The target is the transcription regulator PadR N-terminal domain-containing protein.

Target sequence: MPKKQLDTLTEPMYYTLIALMTPKCGIEITEFVRDLTQGRVRLVPGTLYAILSKFESEALIDEVMLEGRKRIYQITEKGKVMLMEEHQRLETMLKEGEIGLKMQKGDSL

Starting nanobody, numbered sequentially along the chain: QLQLVESGGGLVQAGGSMRLSCAASRNIDKYSVGWHRQAPGKQRELVAKIFPYGTRYADSVKGRFTISRDNTKNTVYLQMNSLKVEDTAVYYCAADDSSRREYYWGQGTQVTVSS

Here is the predicted structure of the unmutated complex.
Amino acid sequence: MPKKQLDTLTEPMYYTLIALMTPKCGIEITEFVRDLTQGRVRLVPGTLYAILSKFESEALIDEVMLEGRKRIYQITEKGKVMLMEEHQRLETMLKEGEIGLKMQKGDSL
Amino acid sequence: QLQLVESGGGLVQAGGSMRLSCAASRNIDKYSVGWHRQAPGKQRELVAKIFPYGTRYADSVKGRFTISRDNTKNTVYLQMNSLKVEDTAVYYCAADDSSRREYYWGQGTQVTVSS
């Protein structure tokens, strides 16, 4: 059974945490992720606010400001740790995958 | 529109207990609902919040306050135990359904803790 402490991030979750390295509202998160990934990752409003709610409940982000009626979020220290661990996991998977992909090299001109 | 009505506030002695209620005008199963408080001259602060899948508490109230919901009554509760004078504030209920960027707010209920 999967353990809570070893939860991985979906791709939308990963980029949402990246966006929140600086304070942002929901629209700014969506725009930042779209621009960063050149449109590959798109955060629709329902998905985004579900992610933000889950992250807040797990103390990965805080709502740091209520500017008028805009809700401004920022990553917490716990969230930064999770982001760094996920980055390391992806780097490890990339390195291991390169070994596997090279096992099929044999065709040459 | 979602409407929220807080109740249960009043005067209580330090060390006492009090239960606040936030009644919603419609089903709130999928809403996140929080209690915020504002003491005179201070900024409004989150006290406790209940999500569909968890709860979160301010450090100042952990172990003393418990947030819960009764979906059959569309109501969220804040059980406040071991009350301190510094818990004196207007308590507000706030809700969202994770599809909107703004909270729905109640009008607030006064809690006064006397020594």

All structures here were computed, and the binding outcomes were judged from those predicted interfaces rather than measured.

## Mutant 1: positions 49 and 51

As a result of K49->N and F51->S in CDR2, predicted affinity fell. K49 had formed a salt bridge with target E56, while F51 lay against E56 and S57 on the same helix. The mutant could not be placed reliably, so the missing charge, the missing ring or both could have been responsible.

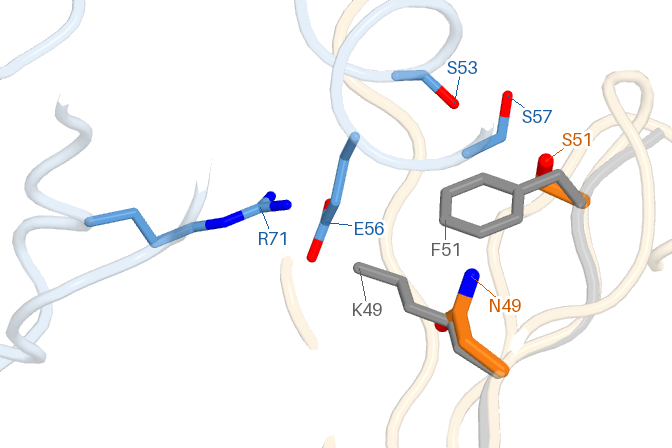
K49->N and F51->S overlaid on the parent pose, with old side chains gray, new ones orange, and target S53, E56, S57 and R71 blue. Each close-up shows one of several predicted models, with close polar atoms joined by dashes; only those that persist from model to model count as bonds in the text.

## Mutant 2: position 98

Here's what S98->W in CDR3 did: it lowered predicted affinity. The serine had rested against target Y49, and with tryptophan no convincing complex emerged. A broad, rigid indole may have been hard to fit beside that helix.

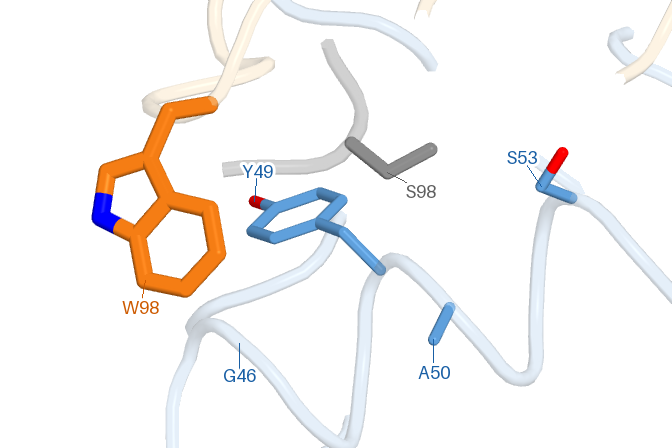
S98->W overlaid on the parent pose, near target G46, Y49, A50 and S53.

## Mutant 3: position 98

The model output for S98->Q was essentially unaltered binding. Glutamine only grazed target Y49, while binder Y103 gained a hydrogen bond to target R71. A flexible side chain seemed tolerable here, but the edit was not kept.

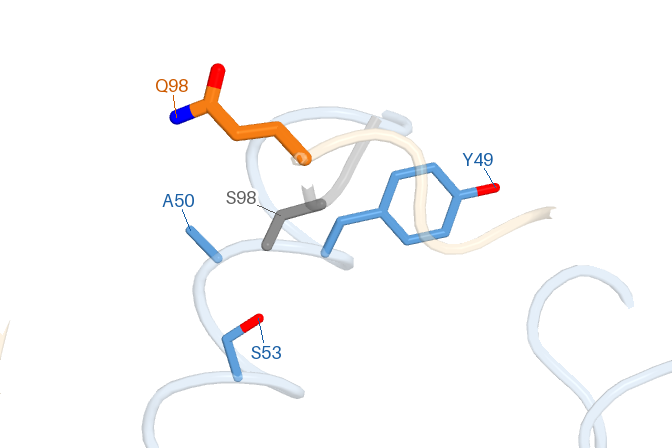
S98->Q with target Y49, A50 and S53.

## Mutant 4: position 53

The computed binding call for Y53->K in CDR2 was a gain. Tyrosine had hydrogen-bonded to target S53 and the K54 backbone, and leaned on target K54 and S57. Lysine merely brushed S57, and binder R56 lost its hydrogen bonds to the target's E56 and I61 backbone.

The benefit probably came from the framework, which now engaged a target strand: binder H36 hydrogen-bonded to target E63, Q43 met target M65, and R44 paired backbones with target L66. This became the parent sequence.

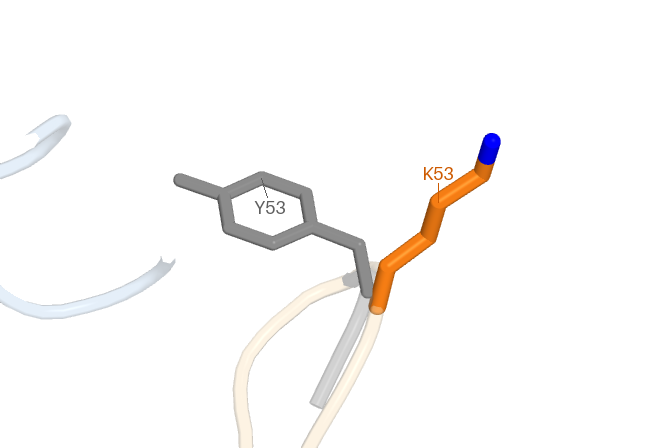
Y53->K with the old binder overlaid on the new pose and no target residue near enough to draw.

## Mutant 5: positions 49 and 103

K49->N and Y103->E were tried together; modelled binding dropped sharply. K49 had formed salt bridges with target E56 and E63, while Y103 in CDR3 hydrogen-bonded to E63 and lay against both it and target R71. No dependable pose remained. Removing a positive charge and adding a negative one near target E63 plausibly hurt, though neither edit was isolated.

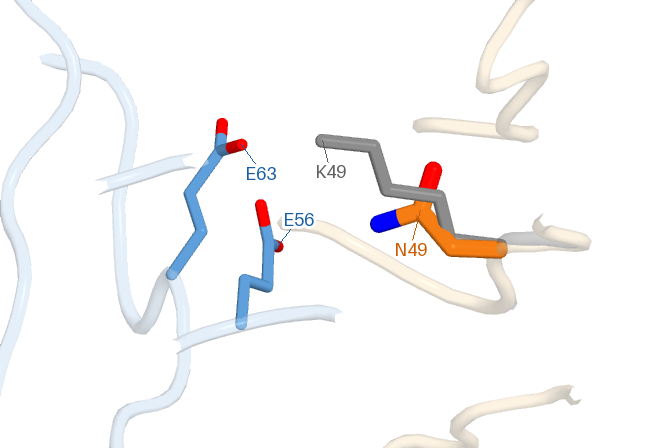
K49->N overlaid on the parent pose, with target E56 and E63.

## Mutant 6: position 51

Predicted binding strength for F51->N seemed far lower than for the parent sequence. The phenyl ring had covered target E56 and S57, and without it the nanobody found no clear placement. Small, polar asparagine presumably could not replace that packing surface.

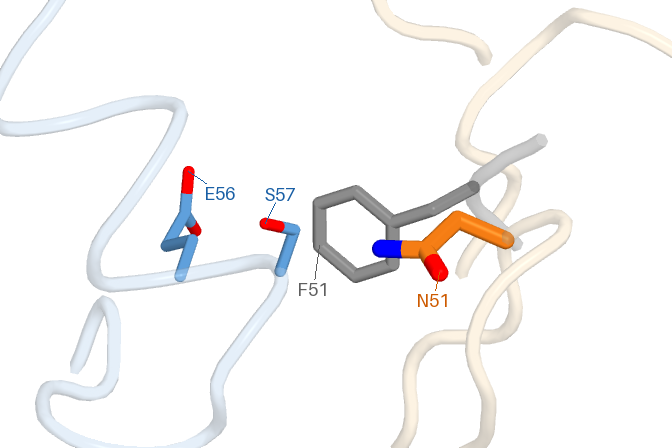
F51->N with target E56 and S57.

## Mutant 7: position 96

As a result of D96->E in CDR3, much of the predicted affinity was lost. Aspartate had formed a salt bridge with target R71; glutamate left the pose uncertain. Since the charge was preserved, side-chain length probably mattered.

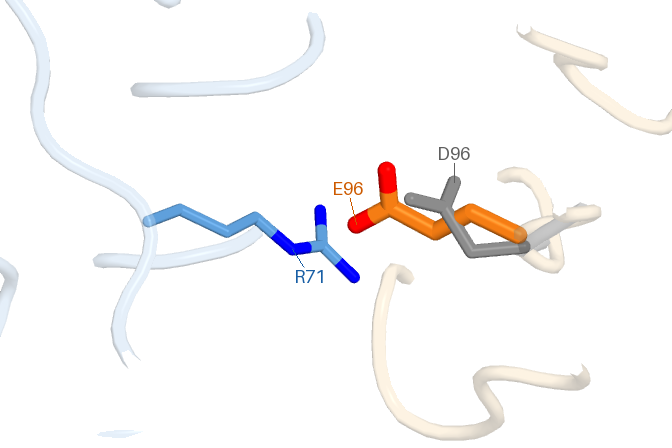
D96->E overlaid on the parent pose, with target R71.

## Mutant 8: position 52

Here's what P52->E in CDR2 did: it left expected affinity about the same. Neither residue made lasting contact with the target, which likely explained the tolerance. The parent sequence kept its proline.

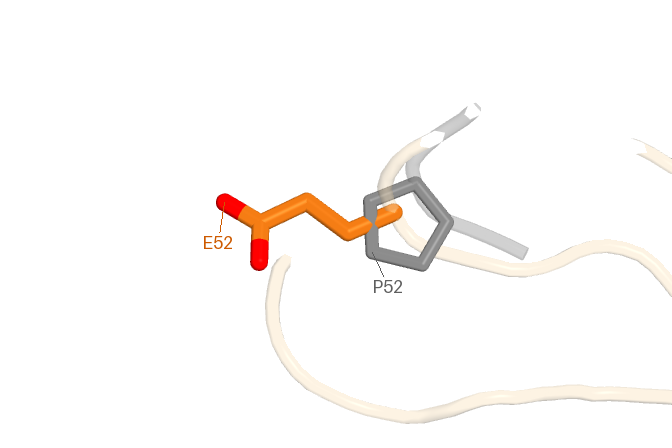
P52->E, with no target residue close enough to show.

## Mutant 9: positions 101 and 103

The model output for R101->N with Y103->F was severely impaired binding. R101 had rested on target Y49 and made a backbone hydrogen bond to target R71. Asparagine shortened that side chain, while phenylalanine lacked the hydroxyl for bonding to target E63. With two edits and no trustworthy pose, the costs could not be separated.

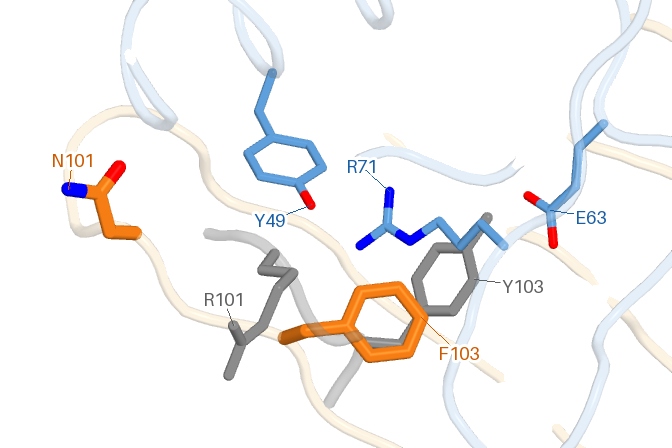
R101->N and Y103->F overlaid on the parent pose, with target Y49, E63 and R71.

## Mutant 10: position 56

The computed binding call for R56->Y in CDR2 was a large loss. Arginine had lain against target A59 and paired with target D62. The mutant had no well-defined pose, plausibly because neutral tyrosine could not supply that salt bridge.

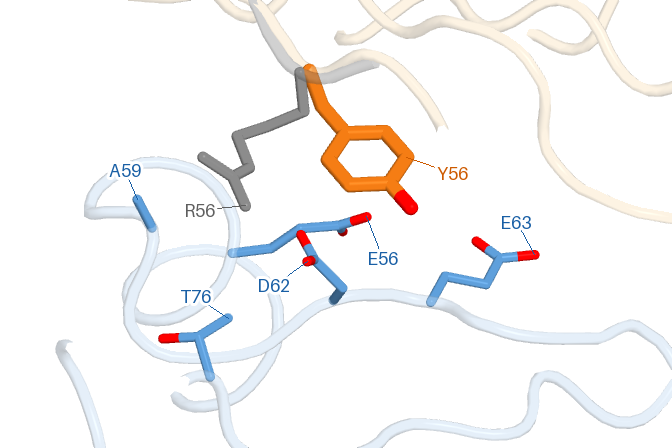
R56->Y overlaid on the parent pose, with target E56, A59, D62, E63 and T76.

## Mutant 11: positions 32 and 55

S32->P in CDR1 and T55->P in CDR2 were tried together; modelled binding rose substantially. Neither position held a persistent target contact, before or after. Elsewhere, binder H36 settled against target L66, L46 met target E63, and K53 gained a salt bridge with target E58. Binder K49 lost its packing against target E56 and its bridge to E63, and R101 lost its backbone bond to target R71.

The prolines may have stiffened the loops favorably, but the contacts alone did not explain so large a gain. Both entered the parent sequence.

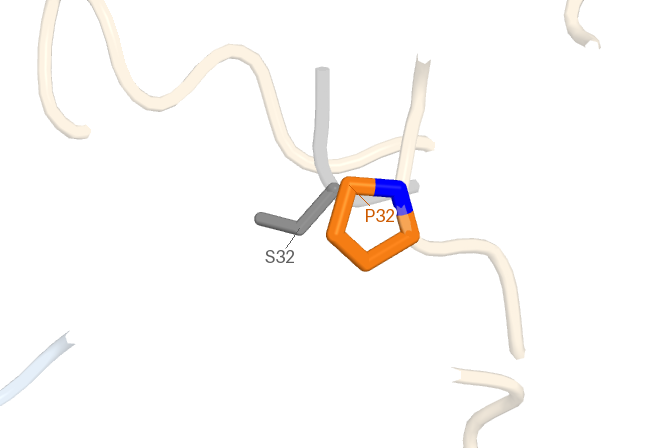
S32->P, with no target residue within drawing distance.

## Mutant 12: position 101

Predicted binding strength for R101->Q seemed lower than for the parent sequence. Glutamine kept the contact with target Y49, touched target R71 and hydrogen-bonded to target Y73, while binder E102 gained a backbone hydrogen bond to R71. These added contacts did not explain the loss; arginine's charge or reach may have mattered.

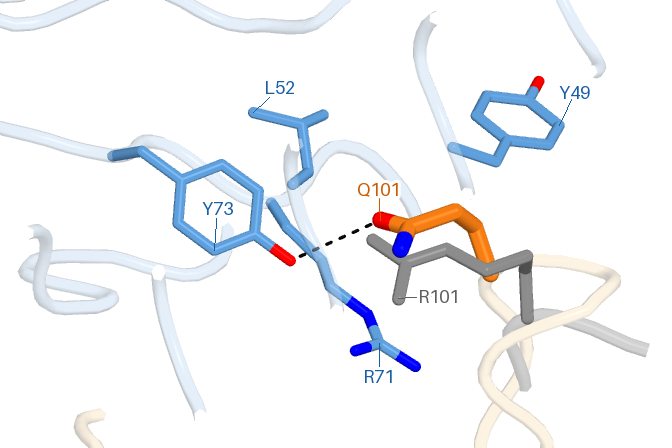
R101->Q with target Y49, L52, R71 and Y73.

## Mutant 13: positions 32 and 53

As a result of P32->S and K53->D, predicted affinity fell steeply. The serine scarcely reached target S53. Aspartate paired with target K54 and hydrogen-bonded to target S57, but now faced a like charge in E58, the lysine's former partner.

The nanobody shifted, gaining contacts along the target helix through R56 and R100 while losing those of H36 and Q43 with the target strand. Charge repulsion, loss of the proline or both may have driven this poor exchange.

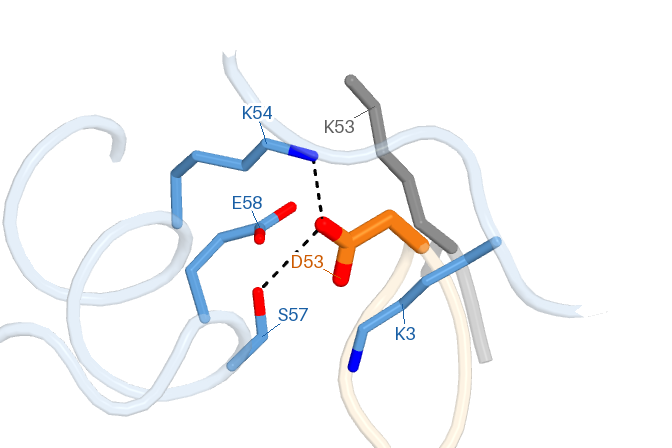
K53->D with the old binder overlaid on the new pose, near target K3, K54, S57 and E58.

## Mutant 14: position 98

Here's what S98->R did: it raised predicted affinity. In this parent sequence serine had no stable target contact, whereas arginine lay along target S53, formed a salt bridge with target E56 and hydrogen-bonded to target S57. Binder L46 also paired backbones with target V64.

Flexible reach ending in a positive charge probably offered what tryptophan and glutamine had not, although those were tested on the starting sequence. The edit was carried forward.

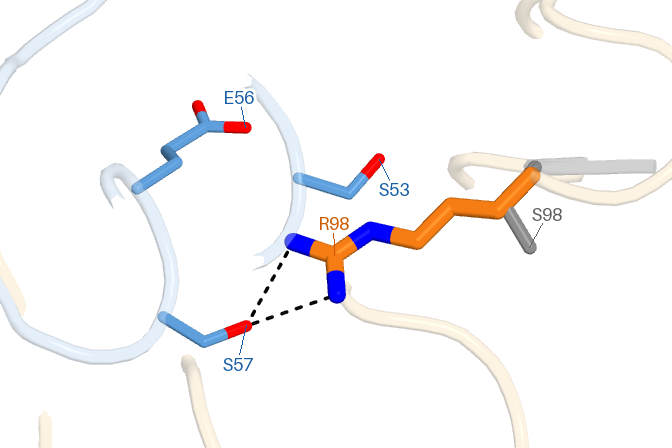
S98->R with target S53, E56 and S57.

## Mutant 15: positions 49 and 56

The model output for K49->H with R56->K was greatly weakened binding. The original residues had formed salt bridges with target E56 and D62, respectively, and the mutant gave no credible complex. Histidine is mostly neutral and lysine lacks arginine's forked tip, so either bridge could have suffered.

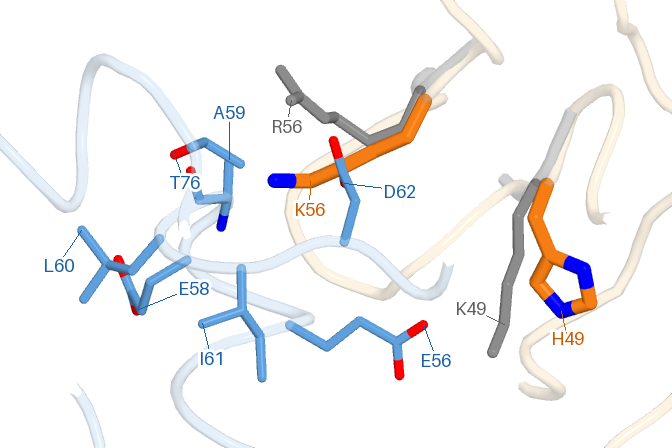
K49->H and R56->K overlaid on the parent pose, with target residues including E56, A59 and D62.

## Mutant 16: position 101

The computed binding call for R101->L was a loss. Leucine still rested on target Y49, but binder L46 lost its backbone bond to target V64. Binder R98 moved its hydrogen bond from target S57 to S53 and approached the like-charged target R71. As with glutamine, contact with Y49 alone appeared insufficient.

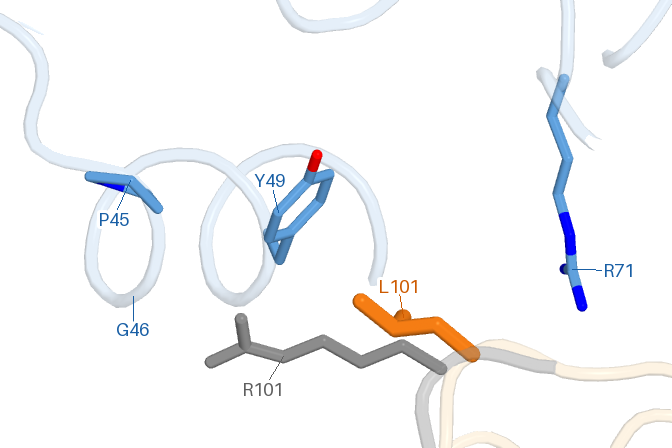
R101->L with target P45, G46, Y49 and R71.

## What this target wants

Mutant 14 was the best design overall, carrying S32->P, Y53->K, T55->P and S98->R, with predicted binding far better than at the start.

Final sequence: QLQLVESGGGLVQAGGSMRLSCAASRNIDKYPVGWHRQAPGKQRELVAKIFPKGPRYADSVKGRFTISRDNTKNTVYLQMNSLKVEDTAVYYCAADDRSRREYYWGQGTQVTVSS

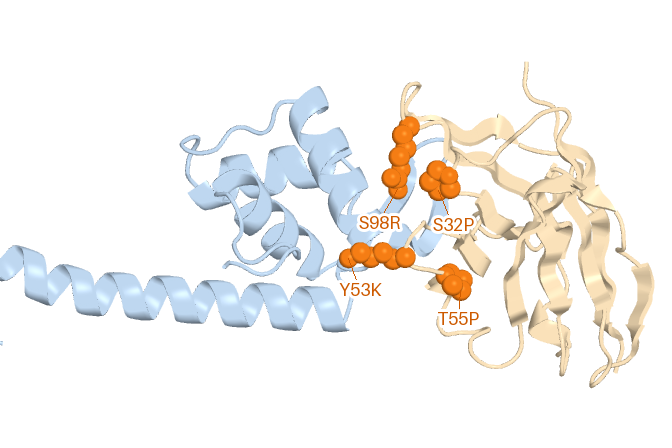
The final complex, with the target pale blue, the binder pale orange and side chains that differ from the start as orange spheres.

The predictions favored positive side chains facing the target's acidic patch: binder K49 and R98 at target E56, K53 at target E58, and R56 at target D62. Binder D96 and E102 answered target R71 and R69. For packing, they favored an aromatic F51 against the helix, Y103 against target E63 and R71, and a long, basic R101 on target Y49. Framework H36, Q43 to L46 and W105 held the target's E63 to L66 strand, partly through backbone pairing, and the prolines at binder 32 and 55 were favored as a pair.

The predictions argued against tryptophan at binder position 98, a small polar residue at 51, a longer acid at 96, and neutral replacements at 56 or 101. Replacing K49 or Y103, or putting an acid at 53, also looked unfavorable, though these were only tested alongside other edits.